# Editing a minibinder against a DUF3298 domain-containing protein

The binder covered a surface of the target, a DUF3298 domain-containing protein from Bacteroidales, where helical and strand residues formed a hydrophobic patch bordered by charged side chains. All structures were predicted, and all changes in binding came from computational assessment of those interfaces rather than from measurement.

Target sequence: MNVPEQVKNEARPLIEQYGDSFDYLGNREGQEAYLFRFPDDATVGFPFLYLFKDGEAMEVTGPGVFDFIDLYTPGIEDADEVGVE

Starting binder: SRRKEIFEASFDLAVKLAGEDLSDEEVYEILFNFLREEVKKEGVEELTEELIEEIAEEFLRIWEMFRR

The two are predicted to dock like this:
Amino acid sequence: MNVPEQVKNEARPLIEQYGDSFDYLGNREGQEAYLFRFPDDATVGFPFLYLFKDGEAMEVTGPGVFDFIDLYTPGIEDADEVGVE
Amino acid sequence: SRRKEIFEASFDLAVKLAGEDLSDEEVYEILFNFLREEVKKEGVEELTEELIEEIAEEFLRIWEMFRR
């Protein structure tokens, strides 16, 4: 997976601690979304979402992050709706 | 879901506002008021005022990315 360098820069502390592993969620209006993937044995709070467009990245986390995750893959809650026709 | 629809509409609004000549403060107020009214209208009680403020700040940052 080709994760933008700007996303890696925003996630540097997590990468240094846990490794550079991400899930690509999708694209909305040209803005790409990457979810940081923690190791299975990590105890973590909220997900860390990274949004990327035109060479810029931003981090989203905290209580509302799940709703932002849903924006970039219409079927995260209902994944079968997008992939099943 | 009602909650997903609110967030989708808020995203679309942020993108729309990126094409207008507005200040950061103006955009934040529009996004916050839209979110608050939609949450109230749909009865999504889990989204407190404080959380709505935080969400509006995230959509403001998204708007900034689309201004370019």
């Amino acid at each position: 997976m080709n994760v933008p360098e700007q996303v890696k820069n925003e996630a540097r502390p997590l990468i240094e601690q846990y490794g550079d592993s991400f899930d690509y969620l999708g694209n909305r209006e040209g803005q790409e979304a990457y979810l940081f993937r923690f190791p299975d044995d990590a105890t973590v709070g909220f997900p860390f979402l990274y949004l990327f467009k035109d060479g810029e990245a931003m981090e989203v986390t905290g209580p509302g992050v799940f709703d932002f995750i849903d924006l970039y893959t219409p079927g995260i809650e209902d994944a079968d709706e997008v992939g099943v026709e | 879901s009602r909650r997903k629809e609110i967030f989708e509409a808020s995203f679309d609004l942020a993108v729309k506002l990126a094409g207008e000549d507005l200040s950061d403060e103006e955009v934040y107020e529009i996004l916050f008021n839209f979110l608050r009214e939609e949450v109230k209208k749909e009865g999504v009680e889990e989204l407190t005022e404080e959380l709505i403020e935080e969400i509006a700040e995230e959509f403001l940052r998204i708007w900034e990315m689309f201004r370019r």

The 68-residue binder met this surface with its first and third helices. Each round edited the best design so far, called the reference. Residues below belong to the binder unless assigned to the target.

Round 1. S1N+F59W+F66H changed the free N-terminus, F59 on target F68 and L71, and F66 on target E29, Q31 and K53. Against the reference, predicted binding was far inferior. Both new rings kept the same partners, while R3 and F7 lost some packing, which did not clearly explain so large a drop.

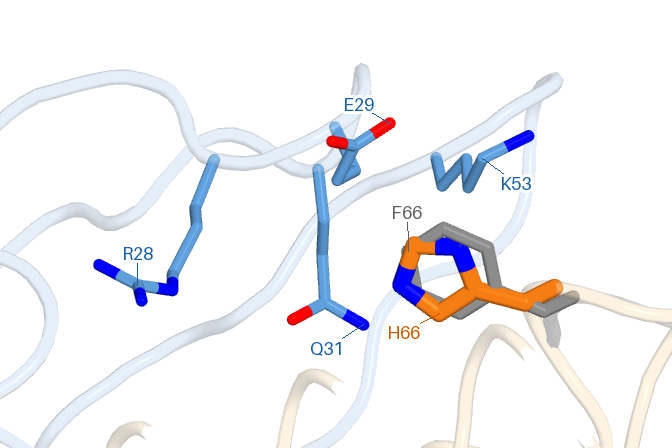
F66H is shown with target R28, E29, Q31 and K53 (old side chain gray, new one orange, target residues blue). Only one of the repeated predictions is pictured each time, with dashes for its possible hydrogen bonds; only those that persist from model to model count as bonds in the text.

Round 2. K4R+M65Y+F66T replaced the lightly engaged K4, M65 on target F52, K53, E56 and M58, and neighbouring F66. Predicted affinity was much lower. No reliable binding mode emerged, so the cause remained open.

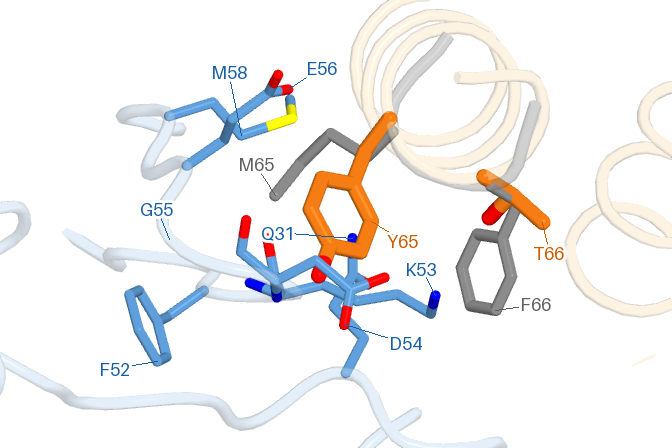
M65Y+F66T is overlaid on the earlier pose, near target Q31, F52, K53, E56 and M58.

Round 3. R3M+F7I+D12Y replaced F7, on target D67, F68 and L71, and the residues salt-bridged to target D67 (R3) and R28 (D12). The edits were predicted to weaken binding greatly. The binder could not be placed with confidence, possibly because it lost both charge pairs and a ring together.

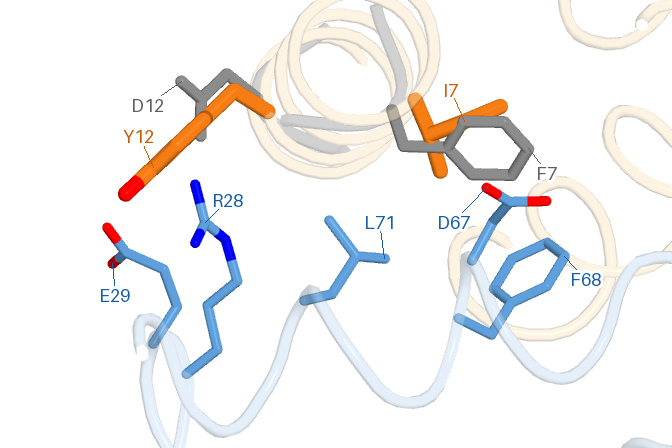
F7I+D12Y is overlaid on the earlier pose, near target R28, E29, D67, F68 and L71.

Round 4. F7V+L51P+R61K altered F7, L51 on target P63, and R61, which hydrogen-bonded to the backbone of target E59. Modelled binding was inferior to the reference. V7 no longer reached target F68, P51 made no stable contact, and K61 lacked the hydrogen bond. Proline may also have strained the third helix.

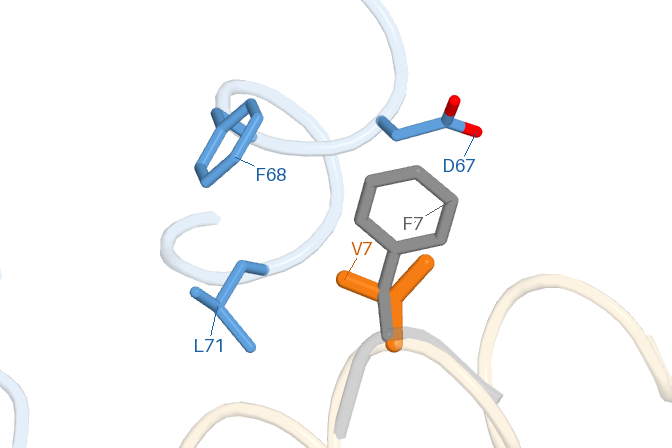
F7V is shown with target D67, F68 and L71.

Round 5. S1A+I55V changed the N-terminus and shortened I55, which rested on target F68. Computed affinity was lower. V55 kept that contact and A1 stayed free, so the contacts gave no clear reason, although valine probably filled the space less well.

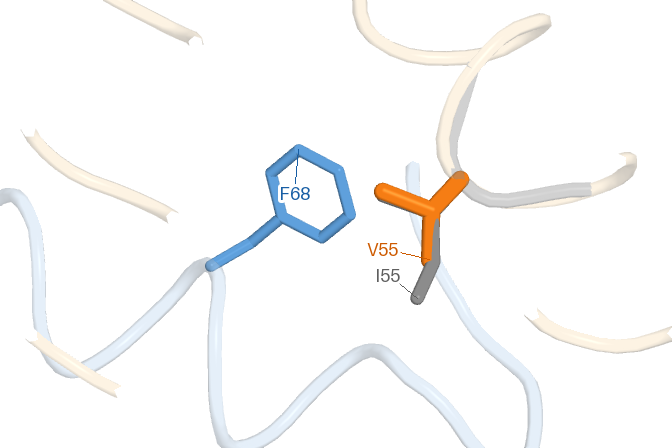
I55V is shown with target F68.

Round 6. E8K+F59V+F66M reversed a charge beside target R28 and L71 and removed the rings contacting target F68 and Q31. This was expected to weaken binding sharply. The pose was uncertain; repulsion between K8 and target R28 and lost aromatic packing were both plausible causes.

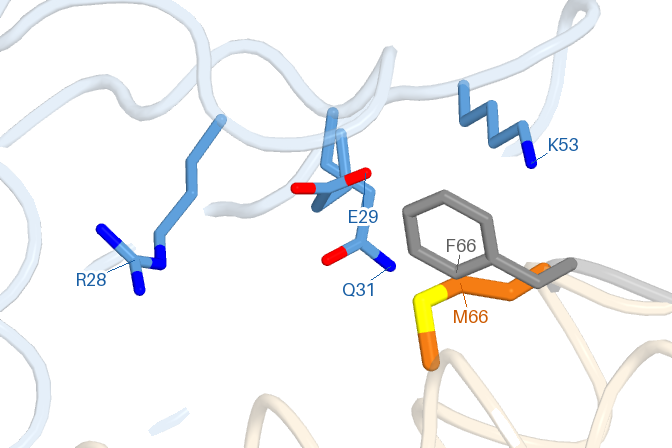
F66M is shown with target R28, E29, Q31 and K53.

Round 7. F7Y+R61S+F66M changed side chains lying against target F68, M58 and Q31, respectively. Predicted binding proved inferior to the reference. M66 kept its partners, but S61 lost the bond to target E59, and packing thinned at R3, I55 and M65. The cost may have been spread across these sites.

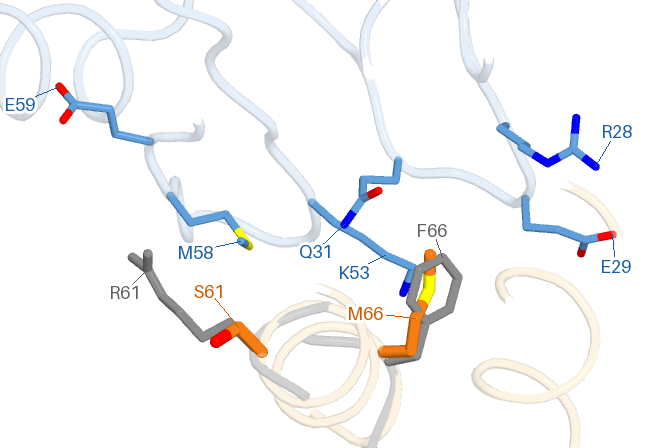
R61S+F66M is shown with target R28, E29, Q31, K53, M58 and E59.

Round 8. E5D+E8A+E58I replaced three glutamates: E5 outside the interface, E8 on target R28 and L71, and E58 on target V60 and F68. Predicted affinity was higher, and the variant became the reference. A8 only grazed its partners, while I58 retained those of E58. Isoleucine probably suited these hydrophobic neighbours better than a carboxylate, which is costly to remove from water, but no edit was tested alone.

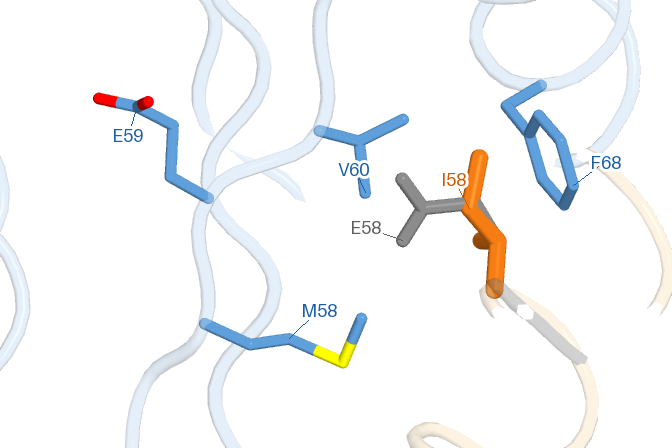
E58I is shown with target M58, E59, V60 and F68.

Round 9. F7M+S23T changed F7, then on target D67 and F68, and a loop residue without stable contacts. The pair strengthened modelled binding and was carried forward. M7 kept both partners, K4 gained hydrogen bonds to the backbone of target D70 and T73, and D12 lost its salt bridge. Flexible methionine may have let the first helix settle differently, though a contribution from T23 was not excluded.

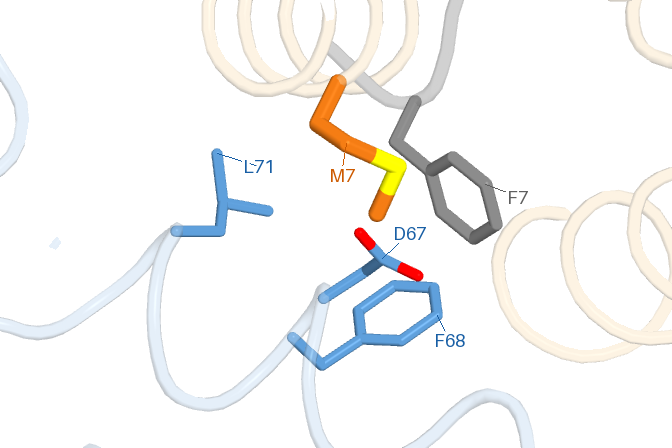
F7M is shown with target D67, F68 and L71.

Round 10. R3F+I58L replaced the arginine paired with target D67 and the isoleucine on target V60 and F68. Against the new reference, computed binding was far inferior. Both replacements touched the same partners, but the R3 salt bridge and K4 hydrogen bonds disappeared, suggesting that packing could not substitute for them.

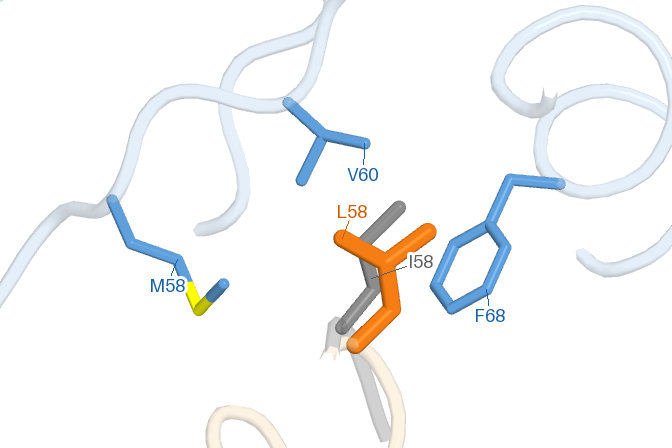
I58L is shown with target M58, V60 and F68.

Round 11. S1T+R3W+I58V altered those same two sites and the free N-terminus. Expected affinity was much lower. The binder adopted a different pose, with T1 at target E56, W3 at target Q31 and K53, and V58 at target D67 and F68. Losing the R3 salt bridge while adding a bulky ring may have disfavored the earlier arrangement.

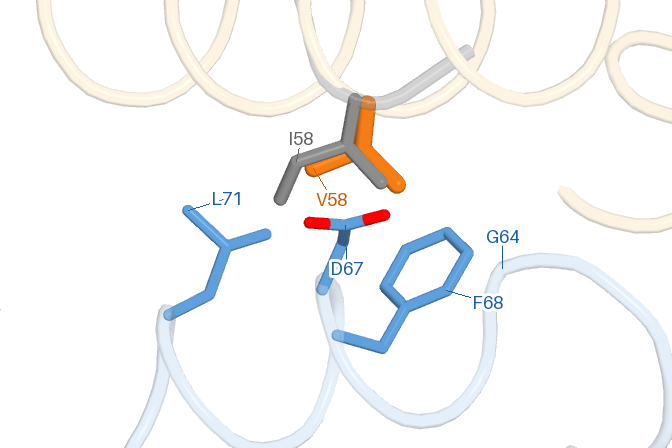
I58V is shown with target G64, D67, F68 and L71, with the old binder overlaid on the new pose.

Round 12. A8E+I58D restored glutamate near target R28 and put an acid where I58 met target V60 and F68. The predicted effect was to weaken binding severely. No dependable pose was found. Because the starting design accommodated E8, the short, charged D58 was the likelier cause.

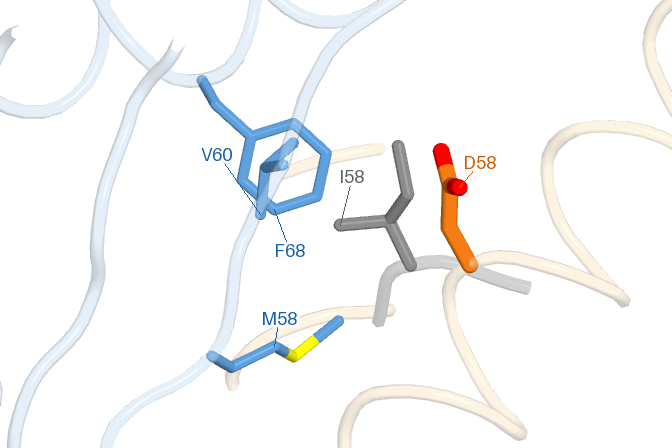
I58D is shown with target M58, V60 and F68.

Round 13. R3A+I55S shortened the residues contacting target D67 and F68, respectively. Modelled binding was inferior to the reference. A3 could form no salt bridge, and S55, although still against target F68, presumably offered it less hydrophobic surface.

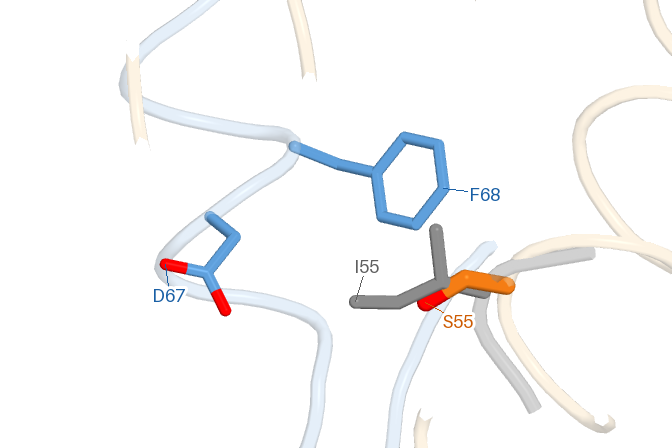
I55S is shown with target D67 and F68.

Round 14. L47R+F59V+R61K changed a loop residue grazing target D67, the ring on target F68 and L71, and the arginine bonded to target E59. Predicted affinity was far lower. R47 formed a salt bridge with target D67, but V59 missed target L71, and positions 4 and 61 lost their hydrogen bonds. These losses apparently outweighed the new charge pair.

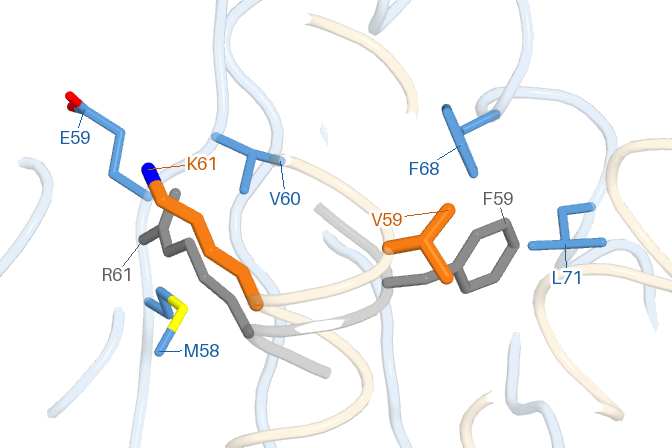
F59V+R61K is shown with target M58, E59, V60, F68 and L71.

Round 15. K4G+I58T removed the side chain bonded to target D70 and T73 and introduced a hydroxyl beside target V60 and F68. This was computed to weaken binding greatly. Placement was unreliable, but lost hydrogen bonds, glycine's tendency to loosen helices and a more polar position 58 could each have contributed.

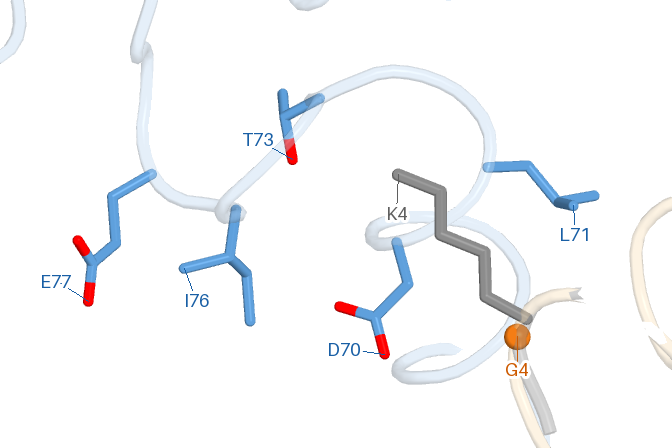
K4G is shown with target D70, L71, T73, I76 and E77.

Round 16. F59A+M65F removed the ring on target F68 and L71 and added one where M65 lay on the target strands. Predicted binding was far inferior to the reference. F65 additionally reached target Q31, L51 and A57, whereas A59 scarcely met target F68 and K4 lost its hydrogen bonds. Broader edge packing seemingly could not offset a central gap.

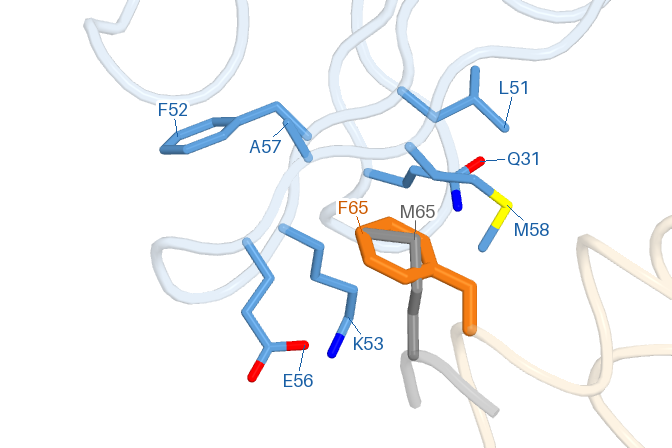
M65F is shown with target Q31, L51, F52, K53, E56, A57 and M58.

Round 17. S1N+M7V changed the free N-terminus and M7 on target D67 and F68. Modelled affinity was lower. N1 stayed free, K4 lost its hydrogen bonds, and V7 missed target F68 as in round 4, suggesting that valine was too short.

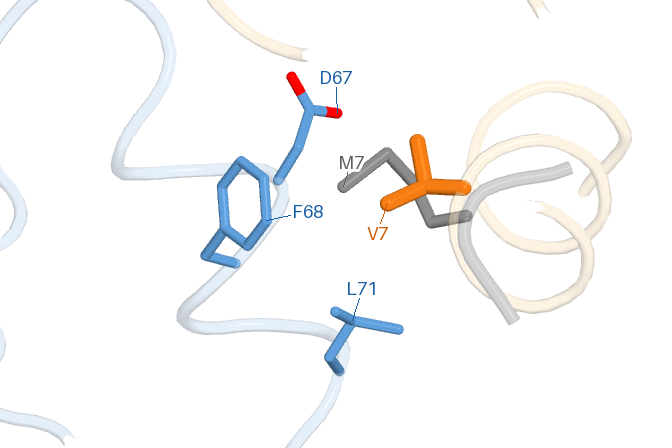
M7V is shown with target D67, F68 and L71.

Round 18. I55T+F66Y introduced hydroxyls at I55, on target F68, and F66, on target E29, Q31 and K53. The edits were predicted to weaken binding greatly. Y66 hydrogen-bonded to the backbone of target R28, E29 and Q31, but D12 approached the like-charged target E29, and K4 lost its bond to target T73. These shifts, or polar T55 against an aromatic ring, may have outweighed the gain.

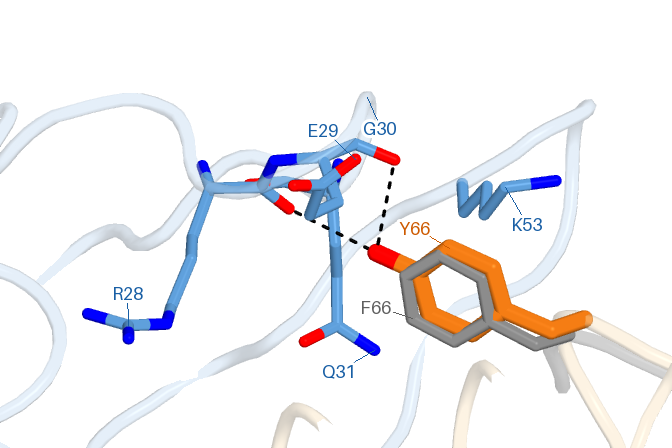
F66Y is shown with target R28, E29, G30, Q31 and K53.

The best design was that of round 9, carrying E5D+F7M+E8A+S23T+E58I. Its interface was confidently modelled, and its predicted binding surpassed that of the starting binder.

Final sequence: SRRKDIMAASFDLAVKLAGEDLTDEEVYEILFNFLREEVKKEGVEELTEELIEEIAEIFLRIWEMFRR

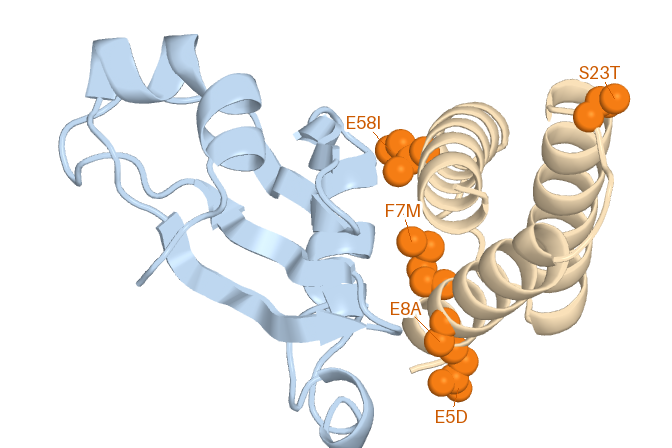
The final complex is shown with the target pale blue, the binder pale orange, and side chains differing from the start as orange spheres.

Overall, the predictions favored hydrophobic side chains around target F68, V60 and L71: methionine at binder position 7, isoleucine at 55 and 58, and phenylalanine at 59, alongside the unedited F11 and I62. M65 and F66 extended this packing across the target strands. At the rim, they favored long, basic side chains, with R3 pairing with target D67, and K4 and R61 bonding to the target backbone. They disfavored variants with smaller or more polar residues at the centre, even when new contacts formed elsewhere. Because every round combined edits, these preferences for individual positions remained inferences.